Swapping side chains on a minibinder against a bacterial cysteine methyltransferase

Target, cysteine methyltransferase: MSWSEQVKTWVKRIPAGRVATYGQIAALSGHPRASRQVGTILRASQEDALPWHRVLNAQGEVSTWKLGVGDLQMARLEAEGIVFEAGKCDLKRFLWQPETELLLG

Starting binder: MEEEELRRLLLELLSILYEILEEIRRKSKDEDDKEFAAEIVRAIEEARSNPSGSAKSLKELLIMALAFIIWIDEDDDDAEEEEEQ

The predicted pose of the binder on its target:
């Protein structure tokens, strides 16, 4: 499974109502220092159903690479029950904590 | 425009980026950047030799290559993300 496919597989597992960080996905994908590459993979993905909106930075902030994209991401997360205050999600409350037992790799 | 013509154009763009990606792979001090660049280079090589790939997969590869190259040169949310208290 390619690096890109590993990242997408983990991102697809984030449940609605939870979020992950780029660094968390990087670690789960076997490249714990490579949060930048996770962002690149998600930006490039042409997969319509990929829940990339559930991935935030380490401060709980949405993406700001283009005007309006962060607003859309925030709105989608709010519809799933995530709360933002001053542009930040409380990661202590909403961070996905996947069960890591029995992970195949 | 036909998908085959689009595929050809995308492959030409990827060929231009190929040289830049190879230089990153050889010169980068970051092992994850080297590995990521190598994966993209490999995917470009496979796409060149196999006409069965879709234009959609080439678009993803192109966007990934461009974003990676630009991100190395510019500030990135990943770098800000790792900066914590």
């Amino acid at each position: 499974m390619s690096w890109s496919e590993q990242v997408k597989t983990w991102v697809k597992r984030i449940p609605a109502g939870r979020v992950a960080t780029y660094g968390q996905i990087a670690a789960l994908s076997g490249h714990p220092r490579a949060s930048r590459q996770v962002g690149t993979i998600l930006r490039a993905s042409q997969e319509d159903a990929l829940p990339w909106h559930r991935v935030l930075n380490a401060q709980g902030e949405v993406s700001t690479w283009k005007l309006g994209v962060g607003d859309l991401q925030m709105a989608r997360l709010e519809a799933e029950g995530i709360v933002f205050e001053a542009g930040k999600c409380d990661l202590k409350r909403f961070l996905w904590q996947p069960e890591t037992e029995l992970l195949l790799g | 425009m036909e998908e085959e013509e689009l595929r050809r154009l995308l492959l030409e763009l990827l060929s231009i980026l190929y040289e830049i990606l190879e230089e990153i792979r050889r010169k980068s001090k970051d092992e994850d950047d080297k590995e990521f660049a190598a994966e993209i280079v490999r995917a470009i090589e496979e796409a060149r030799s196999n006409p069965s790939g879709s234009a959609k997969s080439l678009k993803e590869l192109l966007i990934m290559a461009l974003a990676f190259i630009i991100w190395i040169d510019e500030d990135d949310d990943d770098a800000e993300e790792e900066e914590e208290q």

Every structure here, and every gain, loss or tie, is computed rather than measured.

Trial 1 makes F36S and I72N in the starting binder. Phe36, on helix 2, lies against the target's Trp3, Gln37, Thr40 and Ile41, while Ile72, on helix 3, grazes target Arg36. Would this variant bind better or worse than the start?

Prediction: Far worse. No reliable bound arrangement emerges. Small, polar serine probably cannot cover the greasy patch beneath the ring, though I72N may share the blame. The start remains the current lead.

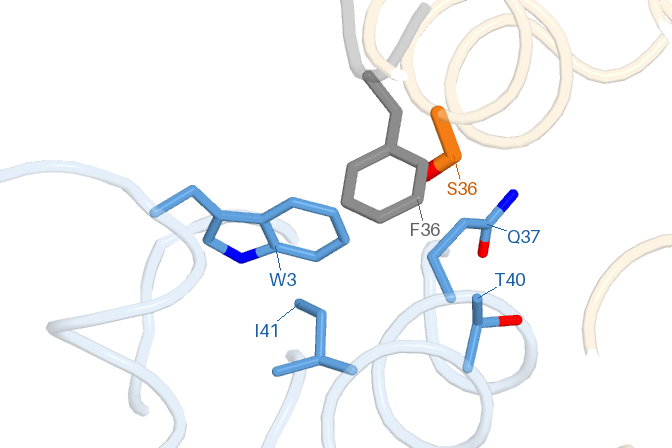
F36S beside target Trp3, Gln37, Thr40 and Ile41, with the old side chain gray, the new one orange and target residues blue. Here and below, any dashes link polar atoms that lie close in one sampled model; the text counts only contacts that most of the models share.

Trial 2 pairs D32N with F36L, both on helix 2. Asp32 rests on target Ala34, and Phe36 covers the patch around target Trp3 and Ile41. Is this a better binder, a worse one, or equivalent?

Prediction: A better binder, and it becomes the current lead. Leu36 keeps the ring's partners, and Asn32 reaches target Trp3 and Gln37 as well as Ala34. Nearby, binder Asp30 gains a salt bridge to target Arg36, and binder Glu39 a hydrogen bond to target Ser4. A neutral amide and a smaller hydrophobic group may seat the helix more snugly, but their contributions cannot be separated.

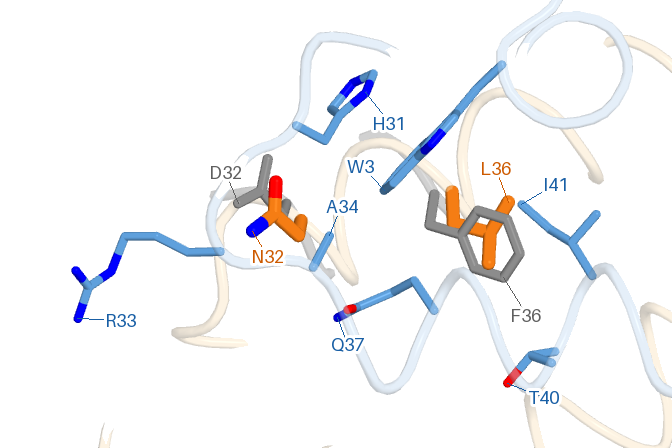
F36L and D32N among target Trp3, Ala34, Gln37, Thr40 and Ile41.

Trial 3 puts E31P into helix 2, where Glu31 has no lasting contact with the target. Does the swap loosen the binder's hold?

Prediction: No, the hold is about the same, and the current lead stays. Proline finds no partner either. It often disrupts helices, but is probably accepted here because it falls near the beginning of one.

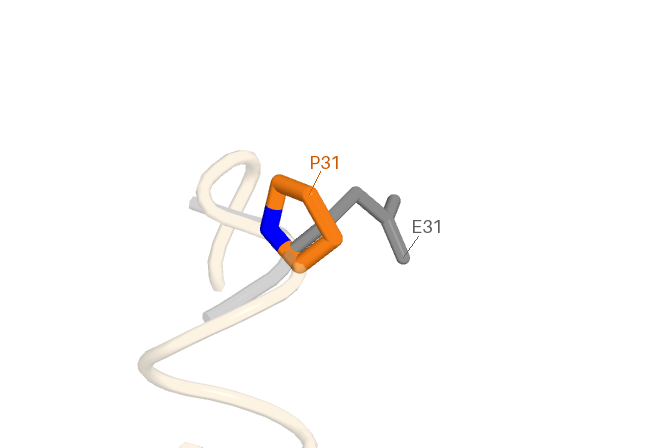
E31P, with no target residue near enough to draw.

Trial 4 combines E35K, L36A and E60I. On helix 2, Glu35 touches target Trp3 and hydrogen bonds to His31, and Leu36 covers the hydrophobic patch. On helix 3, Glu60 forms a salt bridge with target Lys8 and a hydrogen bond to the backbone of target Gln46. Is the variant an improvement over the current lead?

Prediction: No, it is a large step backward, with no dependable placement on the target. Reversing a charge, shrinking a hydrophobic anchor and removing a salt bridge could each contribute.

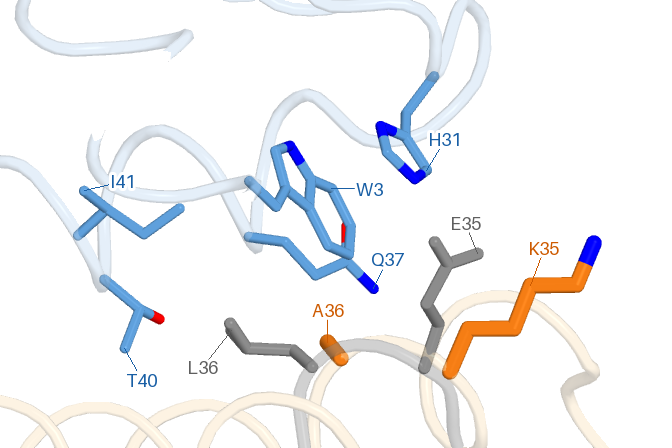
L36A and E35K laid onto the earlier design's pose, near target Trp3, His31, Gln37 and Ile41.

Trial 5 makes M64V, D77N and D78W. Met64, on helix 3, sits against target Ile41 and Ala44. In the binder's tail loop, Asp77 and Asp78 touch target Asn57, and Asp78 also meets target Tyr22. Are these swaps tolerated without loss of affinity?

Prediction: No, much affinity is lost. Trp78 spreads over target Tyr22, Ser35, Arg36, Gly39 and Arg43, but Asn77 loses its partner and Val64 no longer reaches target Ile41. Valine is short and less suited to helices, so it is a plausible culprit among the three. The variant is dropped despite its broader tail contact.

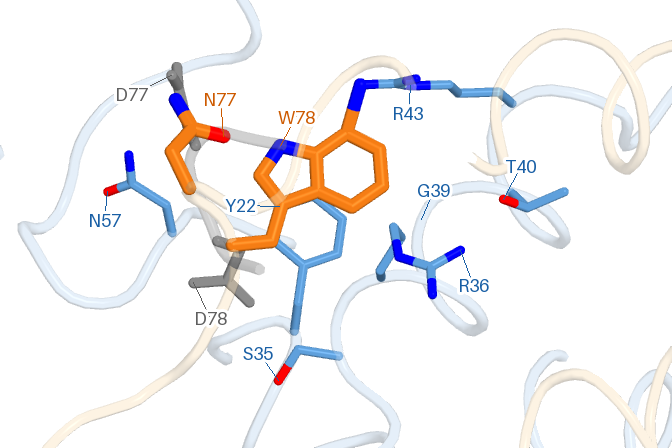
D78W and D77N near target Tyr22, Arg36, Arg43 and Asn57.

Trial 6 tries N32Q alone. Asn32, on helix 2, nestles among target Trp3, Ala34 and Gln37. Would the variant bind better or worse than the current lead?

Prediction: Far worse, and no convincing complex forms. Glutamine carries the same amide one carbon farther out, which suggests that this site has little allowance for extra length.

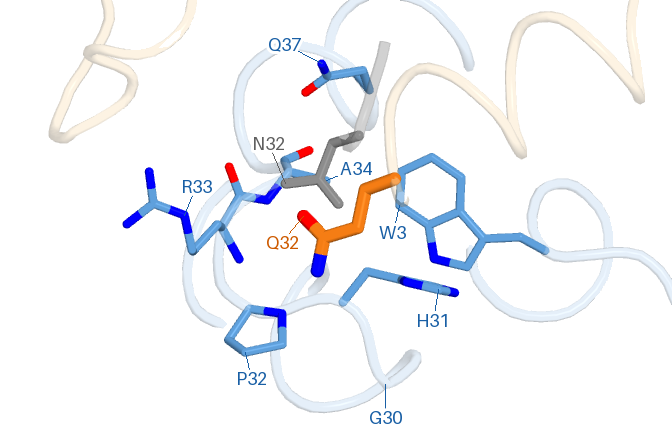
N32Q beside target Trp3, His31, Ala34 and Gln37.

Trial 7 joins I72Y on helix 3 with E81R in the tail. The backbone of Ile72 hydrogen bonds to target Arg36 in the current lead, and Glu81 brushes target Ala58. Is the result better, worse or equivalent?

Prediction: Equivalent, so neither swap is kept. Tyr72 retains the backbone bond, and Arg81 only skims target Ala58 and Gln59. The binder shifts, gaining hydrogen bonds from its Asp78 to target Thr64 and losing the salt bridge from its Glu60 to target Lys8. These changes may cancel.

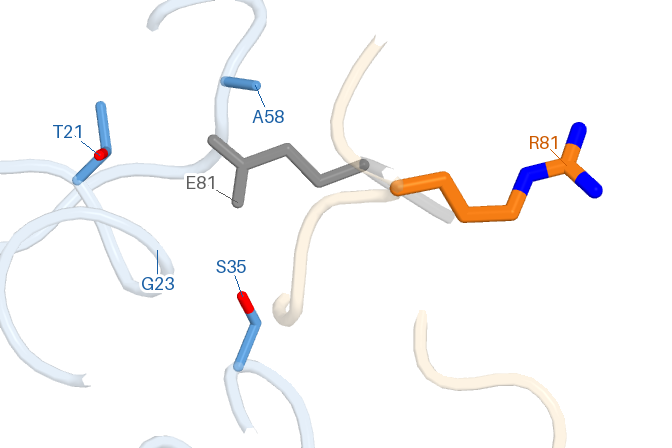
E81R with target Thr21, Gly23, Ser35 and Ala58.

Trial 8 introduces A43K on helix 2, where Ala43 makes no regular contact with the target. Does this weaken the hold?

Prediction: No, the hold becomes firmer, and this variant is now the current lead. Lys43 hydrogen bonds to target Ser2 and Ser4. Its long, amine-tipped side chain apparently reaches polar groups that alanine can neither approach nor bond with.

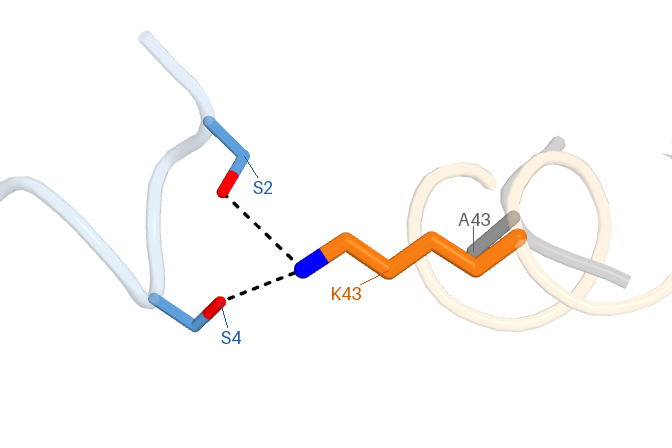
A43K with target Ser2 and Ser4.

Trial 9 groups N32Q, E39T and D77Q. On helix 2, Asn32 meets target Trp3, Ala34 and Gln37, while Glu39 hydrogen bonds to target Ser2 and Ser4 and to the backbone at Trp3 and Ser4. In the tail, Asp77 touches target Asn57. Is this an improvement on the current lead?

Prediction: No, it falls far behind, with no trustworthy binding position. N32Q was damaging alone and could account for this. Threonine is also probably too short to replace the bonds made by Glu39.

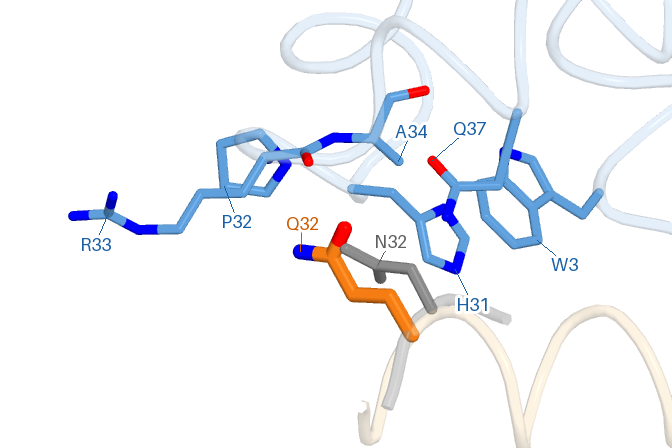
N32Q laid onto the earlier design's pose, beside target Trp3, Ala34 and Gln37.

Trial 10 makes F68Y on helix 3, where Phe68 has only glancing contact with target Thr40. Is the swap tolerated without loss of affinity?

Prediction: No, affinity drops sharply, so Phe68 stays. Tyr68 makes the same faint contact, which leaves the loss unexplained. One possibility is that the added hydroxyl is buried without a bonding partner.

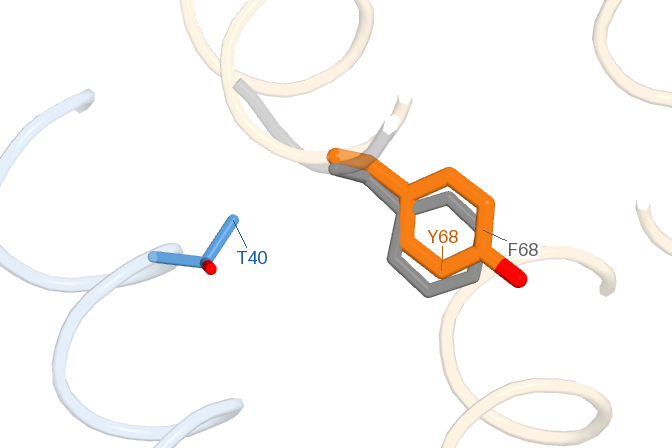
F68Y next to target Thr40.

Trial 11 combines R42K, I63E and E74G. Ile63, on helix 3, leans on target Ala44. Arg42 on helix 2 just reaches target Ser2, and Glu74 in the tail just reaches target Arg36. Would the variant bind better or worse than the current lead?

Prediction: Worse. Glu63 and Gly74 keep their neighbours, while Lys42 has none on the target. The binder shifts, parting its Leu36, Lys56 and Glu60 from target Thr40, Gln46 and Ser45, respectively. A charge against alanine's methyl group may be unfavorable, though the other swaps could matter too.

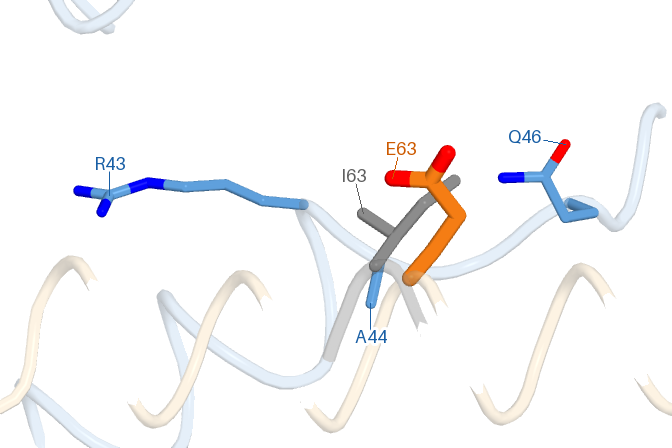
I63E near target Arg43, Ala44 and Gln46.

Trial 12 tries E35L on helix 2. Glu35 lies against target Trp3 and His31 and hydrogen bonds to the histidine. Is this a better, worse or equivalent binder?

Prediction: Equivalent, and the current lead stays. Leu35 keeps target Trp3 but gives up His31, while binder Asp76 picks up target Arg36. The histidine bond seems dispensable, or at least replaceable.

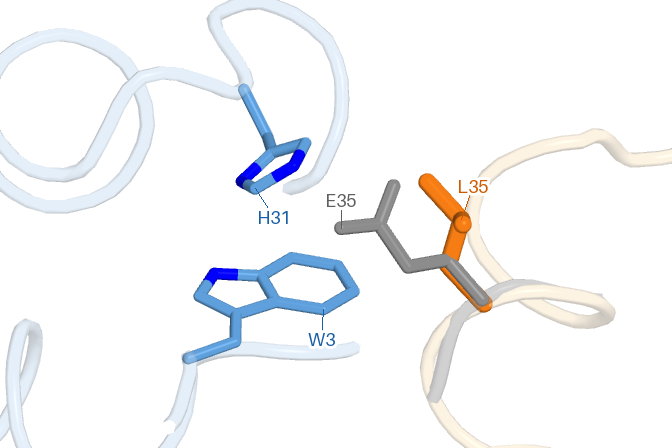
E35L beside target Trp3 and His31.

Trial 13 makes A67L, I72A and E82A. On helix 3, Ala67 grazes target Thr40, and Ile72 bonds through its backbone to target Arg36. Glu82, in the tail, has no settled partner. Do these swaps reduce the binder's grip?

Prediction: No, the grip tightens, and all three pass into the current lead. Leu67 lies against target Arg43 and Ala44, whereas Ala72 and Ala82 only brush target Arg36 and Gln59, respectively. Leucine suits alanine's methyl group and arginine's hydrocarbon stem, making it the likeliest contributor, although it is not tested alone.

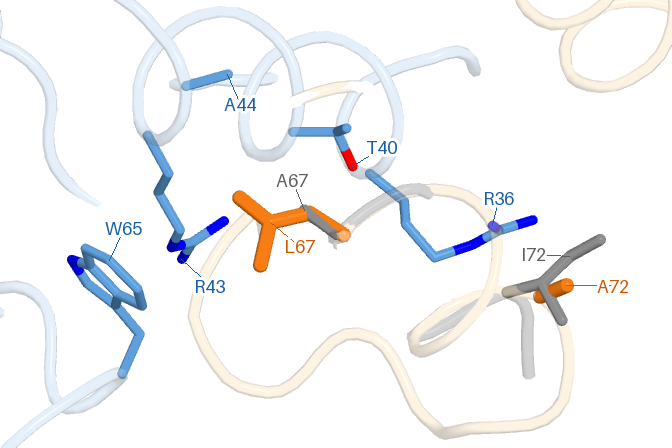
A67L and I72A with target Arg36, Thr40, Arg43, Ala44 and Trp65.

Trial 14 places A79T in the tail, where Ala79 has no persistent target contact. Is it an improvement over the current lead?

Prediction: No, it is on par and is not kept. Thr79 touches target Tyr22, but a small contact from a presumably mobile tail may be worth little.

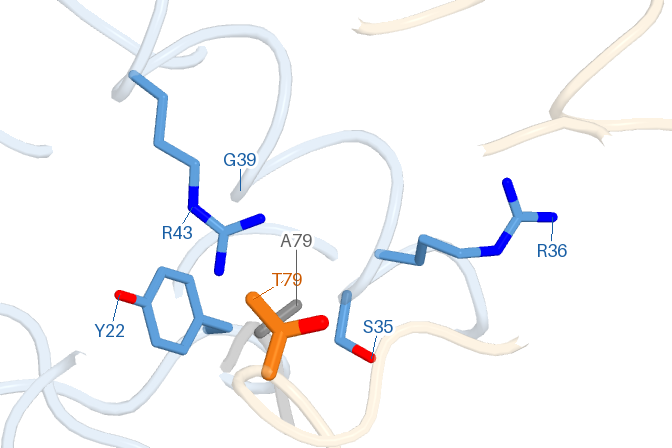
A79T near target Tyr22, Ser35, Arg36 and Arg43.

Trial 15 pairs I63T with W71E on helix 3. Ile63 rests on target Ala44, and Trp71 skims target Arg36 and Thr40. Is the pair tolerated without loss of affinity?

Prediction: Yes, with affinity about unchanged, so the current lead stands. Thr63 still meets target Ala44, and Glu71 gains a hydrogen bond to target Thr40 and a salt bridge to target Arg43. These bonds may merely repay the cost of shedding water, or offset a loss from I63T.

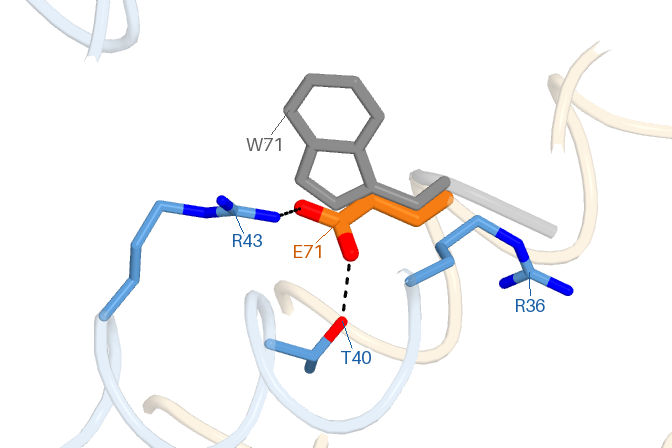
W71E with target Arg36, Thr40 and Arg43.

Trial 16 combines D33H, E39M and E60L. On helix 2, Asp33 forms a salt bridge with target Arg36 and a hydrogen bond with Gln37, while Glu39 bonds to the target's Ser2 to Ser4 stretch. On helix 3, Glu60 engages target Lys8, Ser45 and Gln46. Would the variant bind better or worse than the current lead?

Prediction: Far worse. The binder cannot be placed with any certainty. Removing these carboxylates probably strips away polar anchors that orient both helices, though their individual importance is unresolved.

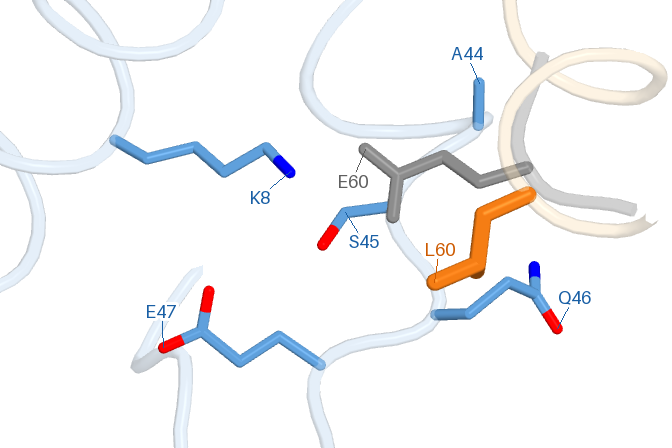
E60L laid onto the earlier design's pose, near target Lys8, Ser45 and Gln46.

Trial 17 makes I24V on helix 1, where Ile24 has no sustained contact with the target. Is the binder better, worse or equivalent?

Prediction: Equivalent, and the swap is left behind. Val24 also stays off the interface, and the fold probably absorbs the loss of one carbon.

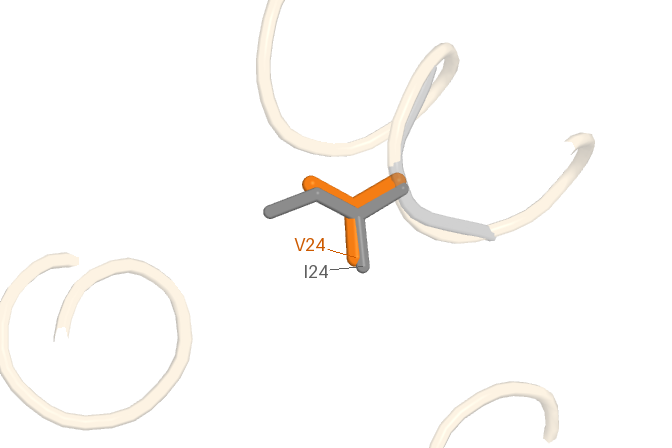
I24V, with no target residue close enough to show.

The best design is the one from trial 13, which carries D32N, F36L, A43K, A67L, I72A and E82A. It has a confidently modelled interface and is predicted to bind far better than the start.

Final binder: MEEEELRRLLLELLSILYEILEEIRRKSKDENDKELAAEIVRKIEEARSNPSGSAKSLKELLIMALLFIIWADEDDDDAEEAEEQ

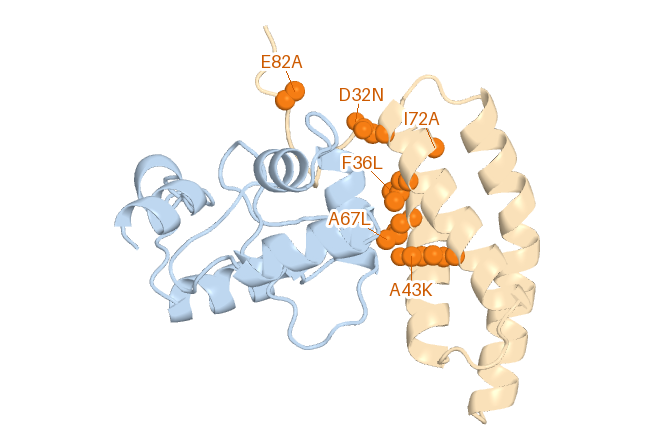
The final complex, with the target pale blue, the binder pale orange and side chains that differ from the start as orange spheres.

For this target, the predictions favor a hydrophobic centre shared between binder helices 2 and 3. Leu36 covers target Trp3, Gln37 and Ile41, Met64 reaches target Ile41 and Ala44, and Leu67 adds target Arg43 and Ala44. Binder position 63, also against target Ala44, appears to accept isoleucine or threonine. Position 32 favors a compact asparagine against target Trp3, Ala34 and Gln37.

Around that centre, the predictions favor polar side chains of matching charge and reach: binder Asp30 and Asp33 for target Arg36, binder Glu60 for target Lys8 and the Gln46 backbone, and binder Glu39 and Lys43 for target Ser2 and Ser4.

The swaps most clearly disfavored are N32Q and F68Y, each conservative on paper yet predicted to be very costly alone. Shrinking binder position 36 to serine or alanine, shortening Met64, charging position 63 and removing the acidic anchors also look risky, though that evidence comes from combined swaps. Extra tail contacts show no clear predicted benefit.